The starting design was a 67-residue minibinder with three helices, modelled against ribonuclease HII from Candidatus Phycorickettsia trachydisci.

Target sequence: MKKIIVGSDEVGRGPLAGPIVAGAVTYKNTLIPDYVFDGRDSKLLSTAQREKLSNKIWDQYLCAIGIVSAEEIDLLGISLANRLAIIRAINNLKIYFDVALVDGNLKFDDTRFFSIIQGDKSHELICAASIIAKVWRDNLMQMLHNEFPCYNWSKNKGYGTKEHLDAIKKLGTSPYHRKTFKIAQC

Starting binder sequence: QYFKIPQDQQGFEDFQRRMAGAKERSKSFDPEEQARLARELGKEAGVELSPEQTQAAVARARERFNQ

Folding the sequences together gives this model.
Amino acid sequence: MKKIIVGSDEVGRGPLAGPIVAGAVTYKNTLIPDYVFDGRDSKLLSTAQREKLSNKIWDQYLCAIGIVSAEEIDLLGISLANRLAIIRAINNLKIYFDVALVDGNLKFDDTRFFSIIQGDKSHELICAASIIAKVWRDNLMQMLHNEFPCYNWSKNKGYGTKEHLDAIKKLGTSPYHRKTFKIAQC
Amino acid sequence: QYFKIPQDQQGFEDFQRRMAGAKERSKSFDPEEQARLARELGKEAGVELSPEQTQAAVARARERFNQ
Repeated sequence: MKKIIVGSDEVGRGPLAGPIVAGAVTYKNTLIPDYVFDGRDSKLLSTAQREKLSNKIWDQYLCAIGIVSAEEIDLLGISLANRLAIIRAINNLKIYFDVALVDGNLKFDDTRFFSIIQGDKSHELICAASIIAKVWRDNLMQMLHNEFPCYNWSKNKGYGTKEHLDAIKKLGTSPYHRKTFKIAQC
Repeated sequence: QYFKIPQDQQGFEDFQRRMAGAKERSKSFDPEEQARLARELGKEAGVELSPEQTQAAVARARERFNQ
């Protein structure tokens, strides 16, 4: 019997605002999709290219997203919040699985989980997970920018750019900010 | 499901607003409620929080509440 493998990766550990988002991806059935993976190219994609690839991944794979809010990040701390996002993404697939391959170096108590340093460059399911998580989170930050345009989230995606830090100093934080994160001076 | 489909966009806006906003700020900080929430979320993440980890979580929640 063929082992059922899921791949997962997160985006958004570093931002001062917005959630951590994880993707989880597995094969739709026993057939291998016709998607050809090259991990080195995914980070160099234009926004439009990444969105097209994300749409193809949602069509050809079984996918899910896991989200941990800024409030939850503040409560749990970033490391445990990252682990939670991954687990939520994988659980949202609503499937039995034998092995979970996770990008990075997180430790999990569940023995089915294996963390792979730079896994997004070496395994297609992890690479696919990274792409859908990135697109999903970027789109969310664009929507939040519509509610709070003063922080420039449409461009900085919640990361601590000069413009974002200046806006925080001038206007204070929003409900979407990770209020326990330290705001560094530039 | 594609994020740019209107139904996904509306749902995610509502979800994020509820999750990130603390919804409505409580009039007072309840450390036992935060401790319970931290342990529940830790358990969901596959971790049984130590008393020290729970205390740190409550302290972070208090820091957020005071802002």

The binder's second helix laid L37, A38, L41 and A45 across a hydrophobic patch formed by target L75, L76 and L84. From the third helix, R60 and R64 hydrogen-bonded to the target's backbone, while F15 in the first helix rested against target I67. None of these binders was made or assayed; all structures and binding outcomes are predictions.

In simulations of the complex, the Y2H/F3L/F12V variant bound more favorably than the starting design. Binder position 2 lost its contact with target N55, L3 grazed target N139, and V12 brushed only target W136, where the larger phenylalanine had skimmed a wider patch. These faint contacts hardly explained the gain, although binder A22 and L41 newly reached target E71 and E72, respectively. This variant became the working design.

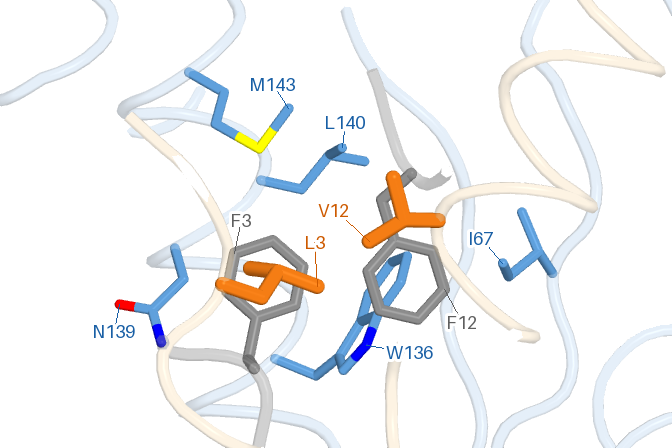
F3L and F12V near target W136, N139 and M143, with old side chains in gray, new ones in orange and target residues in blue. Here and below, any dashes link polar atoms that lie close in one sampled model; some don't hold up in repeat predictions, and the text doesn't count them.

The Q34I/E63S variant's predicted engagement with the target remained steady. Binder position 34 only brushed target L75 with either side chain. Shortening E63 to serine removed its packing against target T180, suggesting that this contact contributed little. Neither mutation was kept.

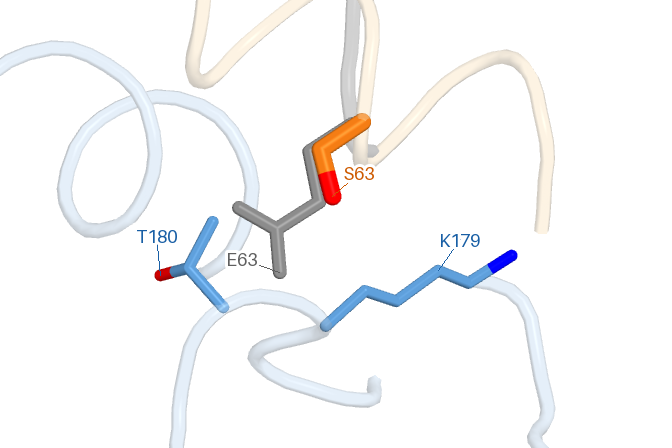
E63S beside target K179 and T180.

Introducing L3F/D8E improved predicted binding. The restored phenylalanine now lay against target W136, N139 and L140. Glutamate, one methylene longer than aspartate, kept the contact with target W58 and added packing and a backbone hydrogen bond to target W136, against which binder V12 also settled. Fuller coverage of this tryptophan probably helped, though neither mutation could be credited alone. Both entered the working design.

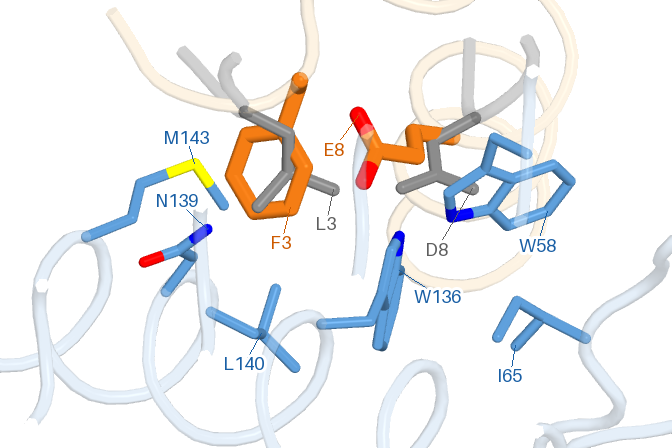
L3F and D8E near target W58, W136, N139 and L140.

Following L41F/A57Y, the binder was predicted to bind more weakly than the working design. F41 lost the leucine's contact with target L84, while Y57 extended from target L75 to L76. Binder L37 and V47 also lost their hold on the target's leucine patch, so the rings may have crowded a surface already well filled. The pair was dropped.

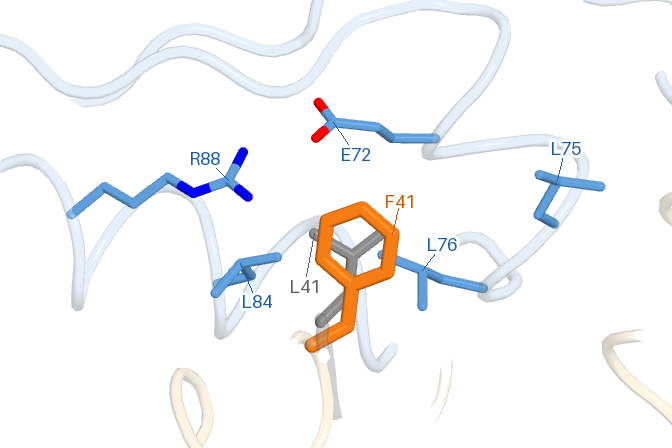
L41F among target E72, L76 and L84.

Computed binding with H2Y/E8D/N66D worsened sharply. Tyrosine lost the hydrogen bond that H2 made to target N139 in the working design. D8 bonded to the backbone of target I65 but gave up target W136, as did binder V12. Position 66 had no stable contact either way. The retreat from the tryptophan was a plausible cause, and the working design stood.

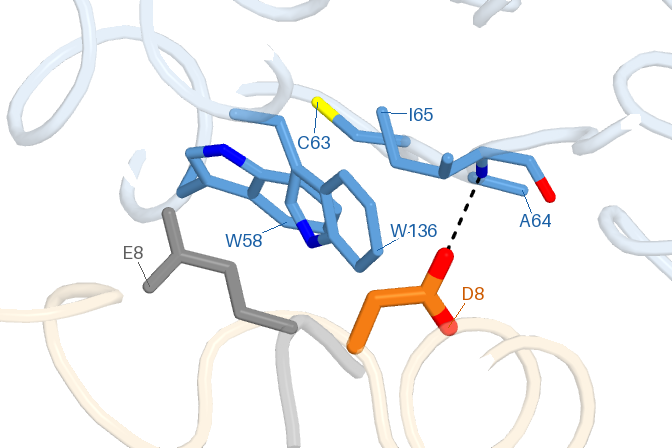
E8D near target W58, I65 and W136.

F15Y/M19W/L41M yielded a binder expected to grip the target far less firmly, and it was set aside. All three positions kept their partners, with Y15 adding target S69 and M41 adding target L75, although binder A22 and L37 lost contacts. The contacts did not explain so large a decline; burying tyrosine's hydroxyl or accommodating the bulky tryptophan may have been costly.

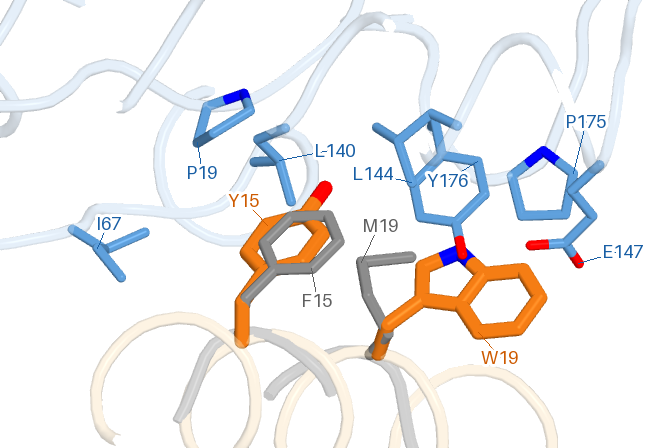
F15Y and M19W near target P19, I67, P175 and Y176.

In the modelled complex, R18V/A45I/E63Q bound less favorably than the working design. Valine removed the salt bridge from R18 to target E72, along with a possible repulsion from target R88. I45 reached target I87, but binder L41 and V47 lost target L84 and L80, as though the branched side chain had displaced its neighbors. Q63 still touched target T180. None of these mutations was retained.

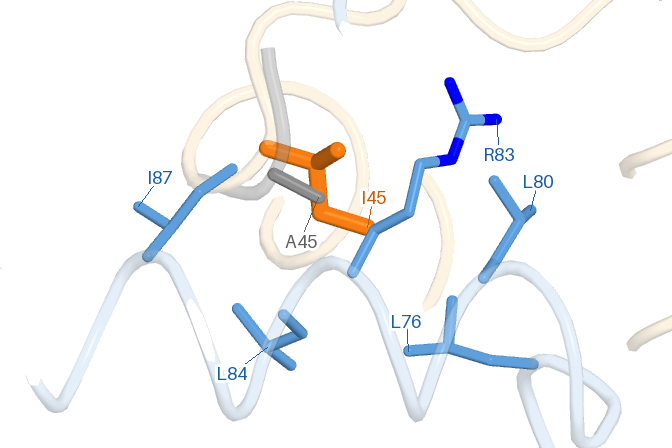
A45I against target L80, L84 and I87.

The M19T/A22Y variant's engagement with the target was predicted to fade, so it was not adopted. The shorter threonine kept target Y176 but lost target P175, and Y22 merely met target E71, as alanine had. Binder R64 also came near the like charge of target K179. Added bulk at position 22 may have disturbed the fit, but its effect was not isolated.

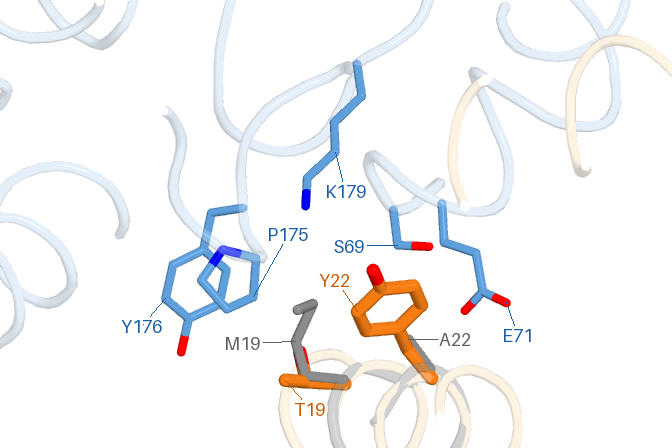
A22Y and M19T near target E71, P175 and Y176.

Introducing F15E/A22T/L37F brought a steep decline in predicted binding. In the working design, F15 occupied a hydrophobic pocket lined by target P19, I67, L140, L144 and Y176; glutamate touched only I67. T22 lost target E71, F37 stayed on target L75, and binder F3 came away from its patch. Replacing a buried ring with a carboxylate, which is costly to strip of water, probably did much of the damage. The design was discarded.

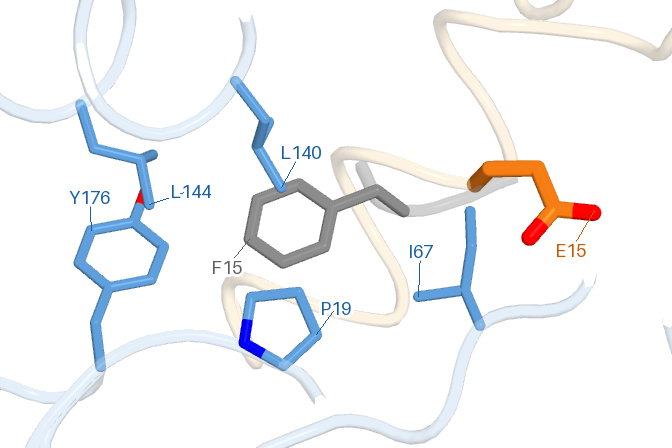
F15E among target P19, I67, L140, L144 and Y176.

Following H2S/A22K/R25N, the modelled binder bound much more weakly and was passed over. S2 still touched target N139 but made no hydrogen bond. N25 lost the arginine's salt bridge to target E71, and K22, despite its complementary charge, only grazed that glutamate. A nearby positive charge apparently could not replace a well-placed one.

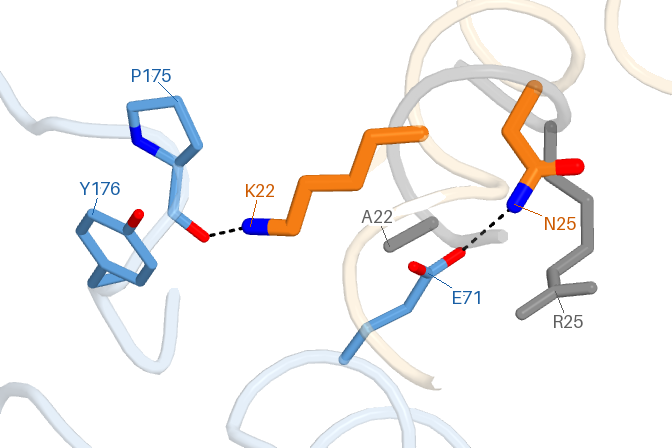
A22K and R25N near target E71.

Predicted binding with V12F/F15N/R60M worsened greatly, leaving the working design unchanged. F12 found no stable partner, and the small, polar N15 retained only target I67 from the pocket. Methionine, lacking arginine's donor groups, lost the hydrogen bonds from position 60 to the backbone of target D74, L75 and L76. Two separate anchors appeared to have weakened together.

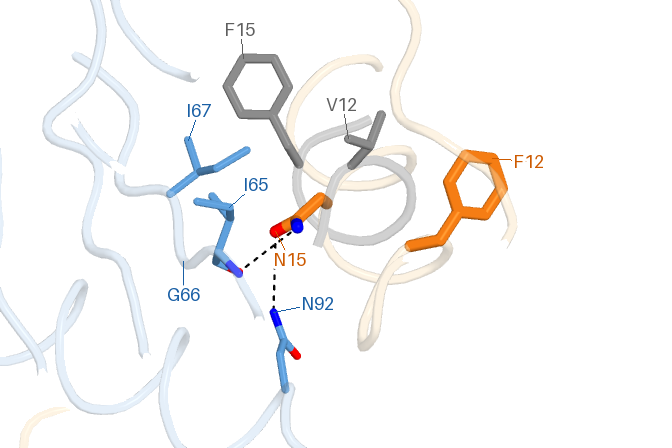
F15N and V12F near target I65, G66 and I67, with the old binder laid onto the new pose.

F15Y/A45F/L49I produced a binder predicted to hold the target less firmly. Y15 again added target S69, and I49 lost a faint contact with target L80. F45 gained target R83 and I87, but binder L41, E44 and V47 each lost packing. As with isoleucine, a larger residue at position 45 seemed to gain contacts at its neighbors' expense. These mutations were not kept.

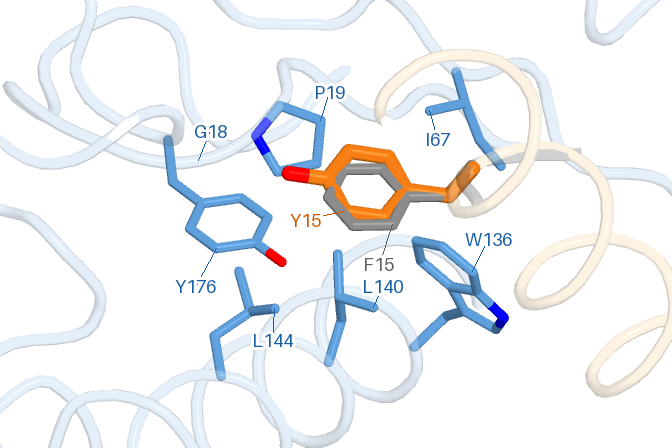
F15Y among target P19, I67, L140 and Y176.

In simulations, the F3L/F15E/A57F variant bound far less favorably than the working design and was rejected. L3 lost the patch around target W136, E15 kept only target I67 and L140, and F57 spread onto target L76. The whole binder shifted, breaking the salt bridge from R18 to target E72. Removing both aromatic anchors probably loosened its N-terminal portion.

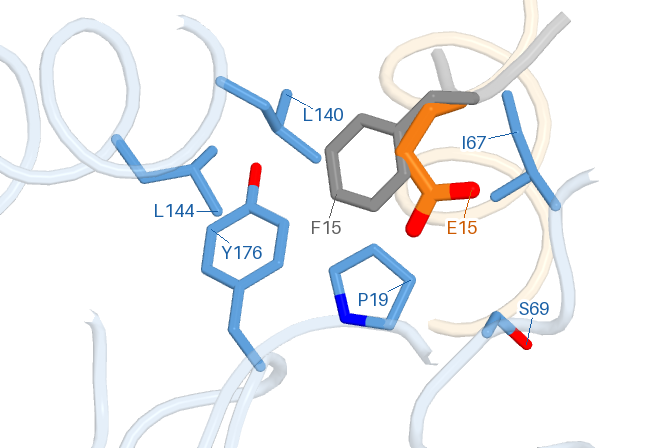
F15E near target I67, S69 and L140.

The H2Y/M19E/Q67N variant's computed engagement stayed about level. This time Y2 found partners, packing against target Q142 and M143 and hydrogen-bonding with target N139 and N146. E19 lost target P175, while N67 preserved glutamine's contacts with target K179. Either these positions were tolerant or gains offset losses. The working design was retained.

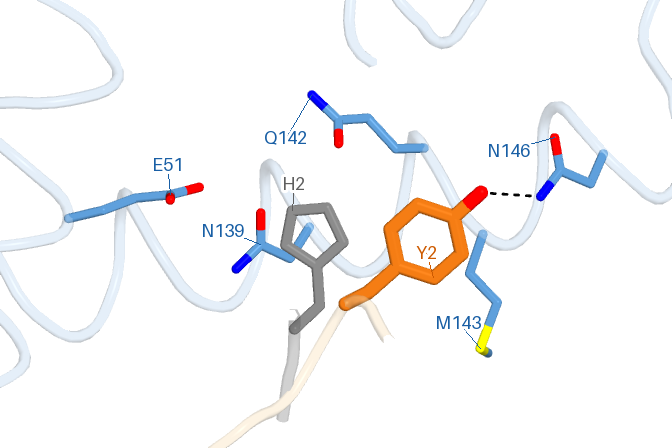
H2Y near target N139, Q142, M143 and N146.

Introducing L41F/A57K caused a large drop in expected binding, and neither mutation was carried forward. F41 again lost target L84. K57 traded alanine's packing against target L75 for a hydrogen bond to the backbone of target L76, while binder R60 lost its bonds to both residues. The lysine may have competed with the arginine for the same backbone carbonyls.

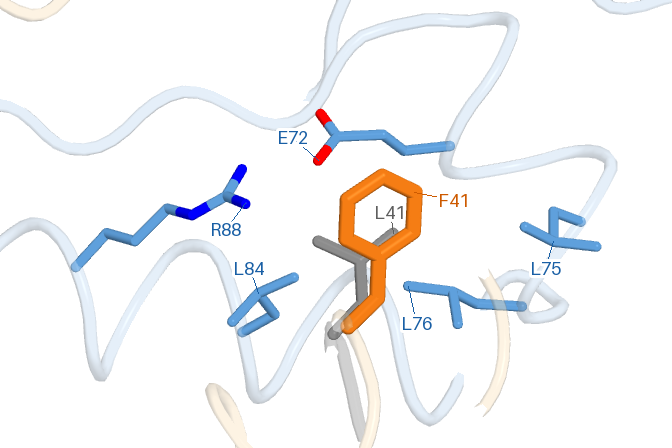
L41F beside target L75, L76 and L84.

Following V12F/Q67N, the binder was predicted to bind about as strongly as before. F12 exchanged target W136 for L140 while keeping target M143, and N67 again held target K179. Position 12 thus seemed to accept either hydrophobic side chain, which suggested that F15N and R60M had mattered more in the earlier V12F design. The mutations were not adopted.

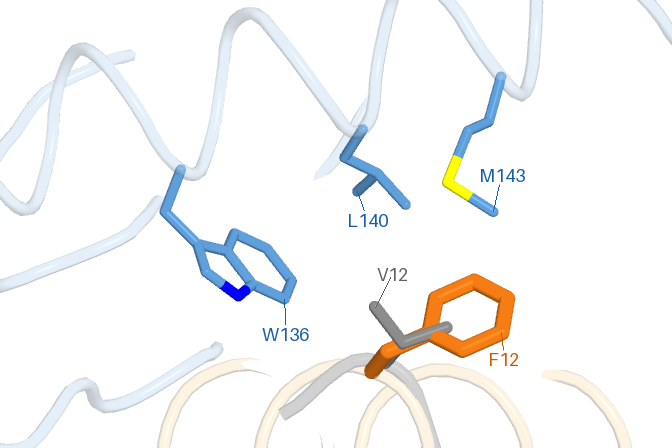
V12F against target W136, L140 and M143.

The best design overall was therefore the one reached with L3F/D8E. Because position 3 had reverted, it differed from the start only by Y2H/D8E/F12V, yet its predicted binding was far better and its interface was modelled with confidence.

Final binder sequence: QHFKIPQEQQGVEDFQRRMAGAKERSKSFDPEEQARLARELGKEAGVELSPEQTQAAVARARERFNQ

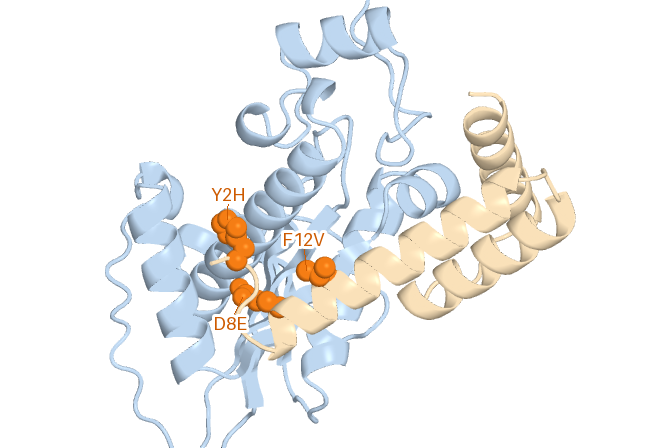
The final complex, with the target in pale blue, the binder in pale orange and the side chains changed by Y2H/D8E/F12V as orange spheres.

Although mutations always came in groups, the predictions consistently favored phenylalanine at binder position 15, in the pocket between target I67 and Y176; every design with tyrosine, asparagine or glutamate there fared worse. Around target W136, they favored an aromatic F3 together with the longer acidic E8. On the target's leucine patch they preferred an aliphatic L41 with small A45 and A57, and disfavored designs that added bulk.

The favored polar anchors were binder arginines: R18 and R25 paired with target E72 and E71, R60 bonded to the backbone of target D74 to L76, and R64, never varied, bridged to target D74. Binder positions 2, 12, 19, 34, 63 and 67 tolerated some substitutions. By these predictions, the changes to avoid were making the pocket residue polar, crowding the leucine patch, and removing or displacing the arginines.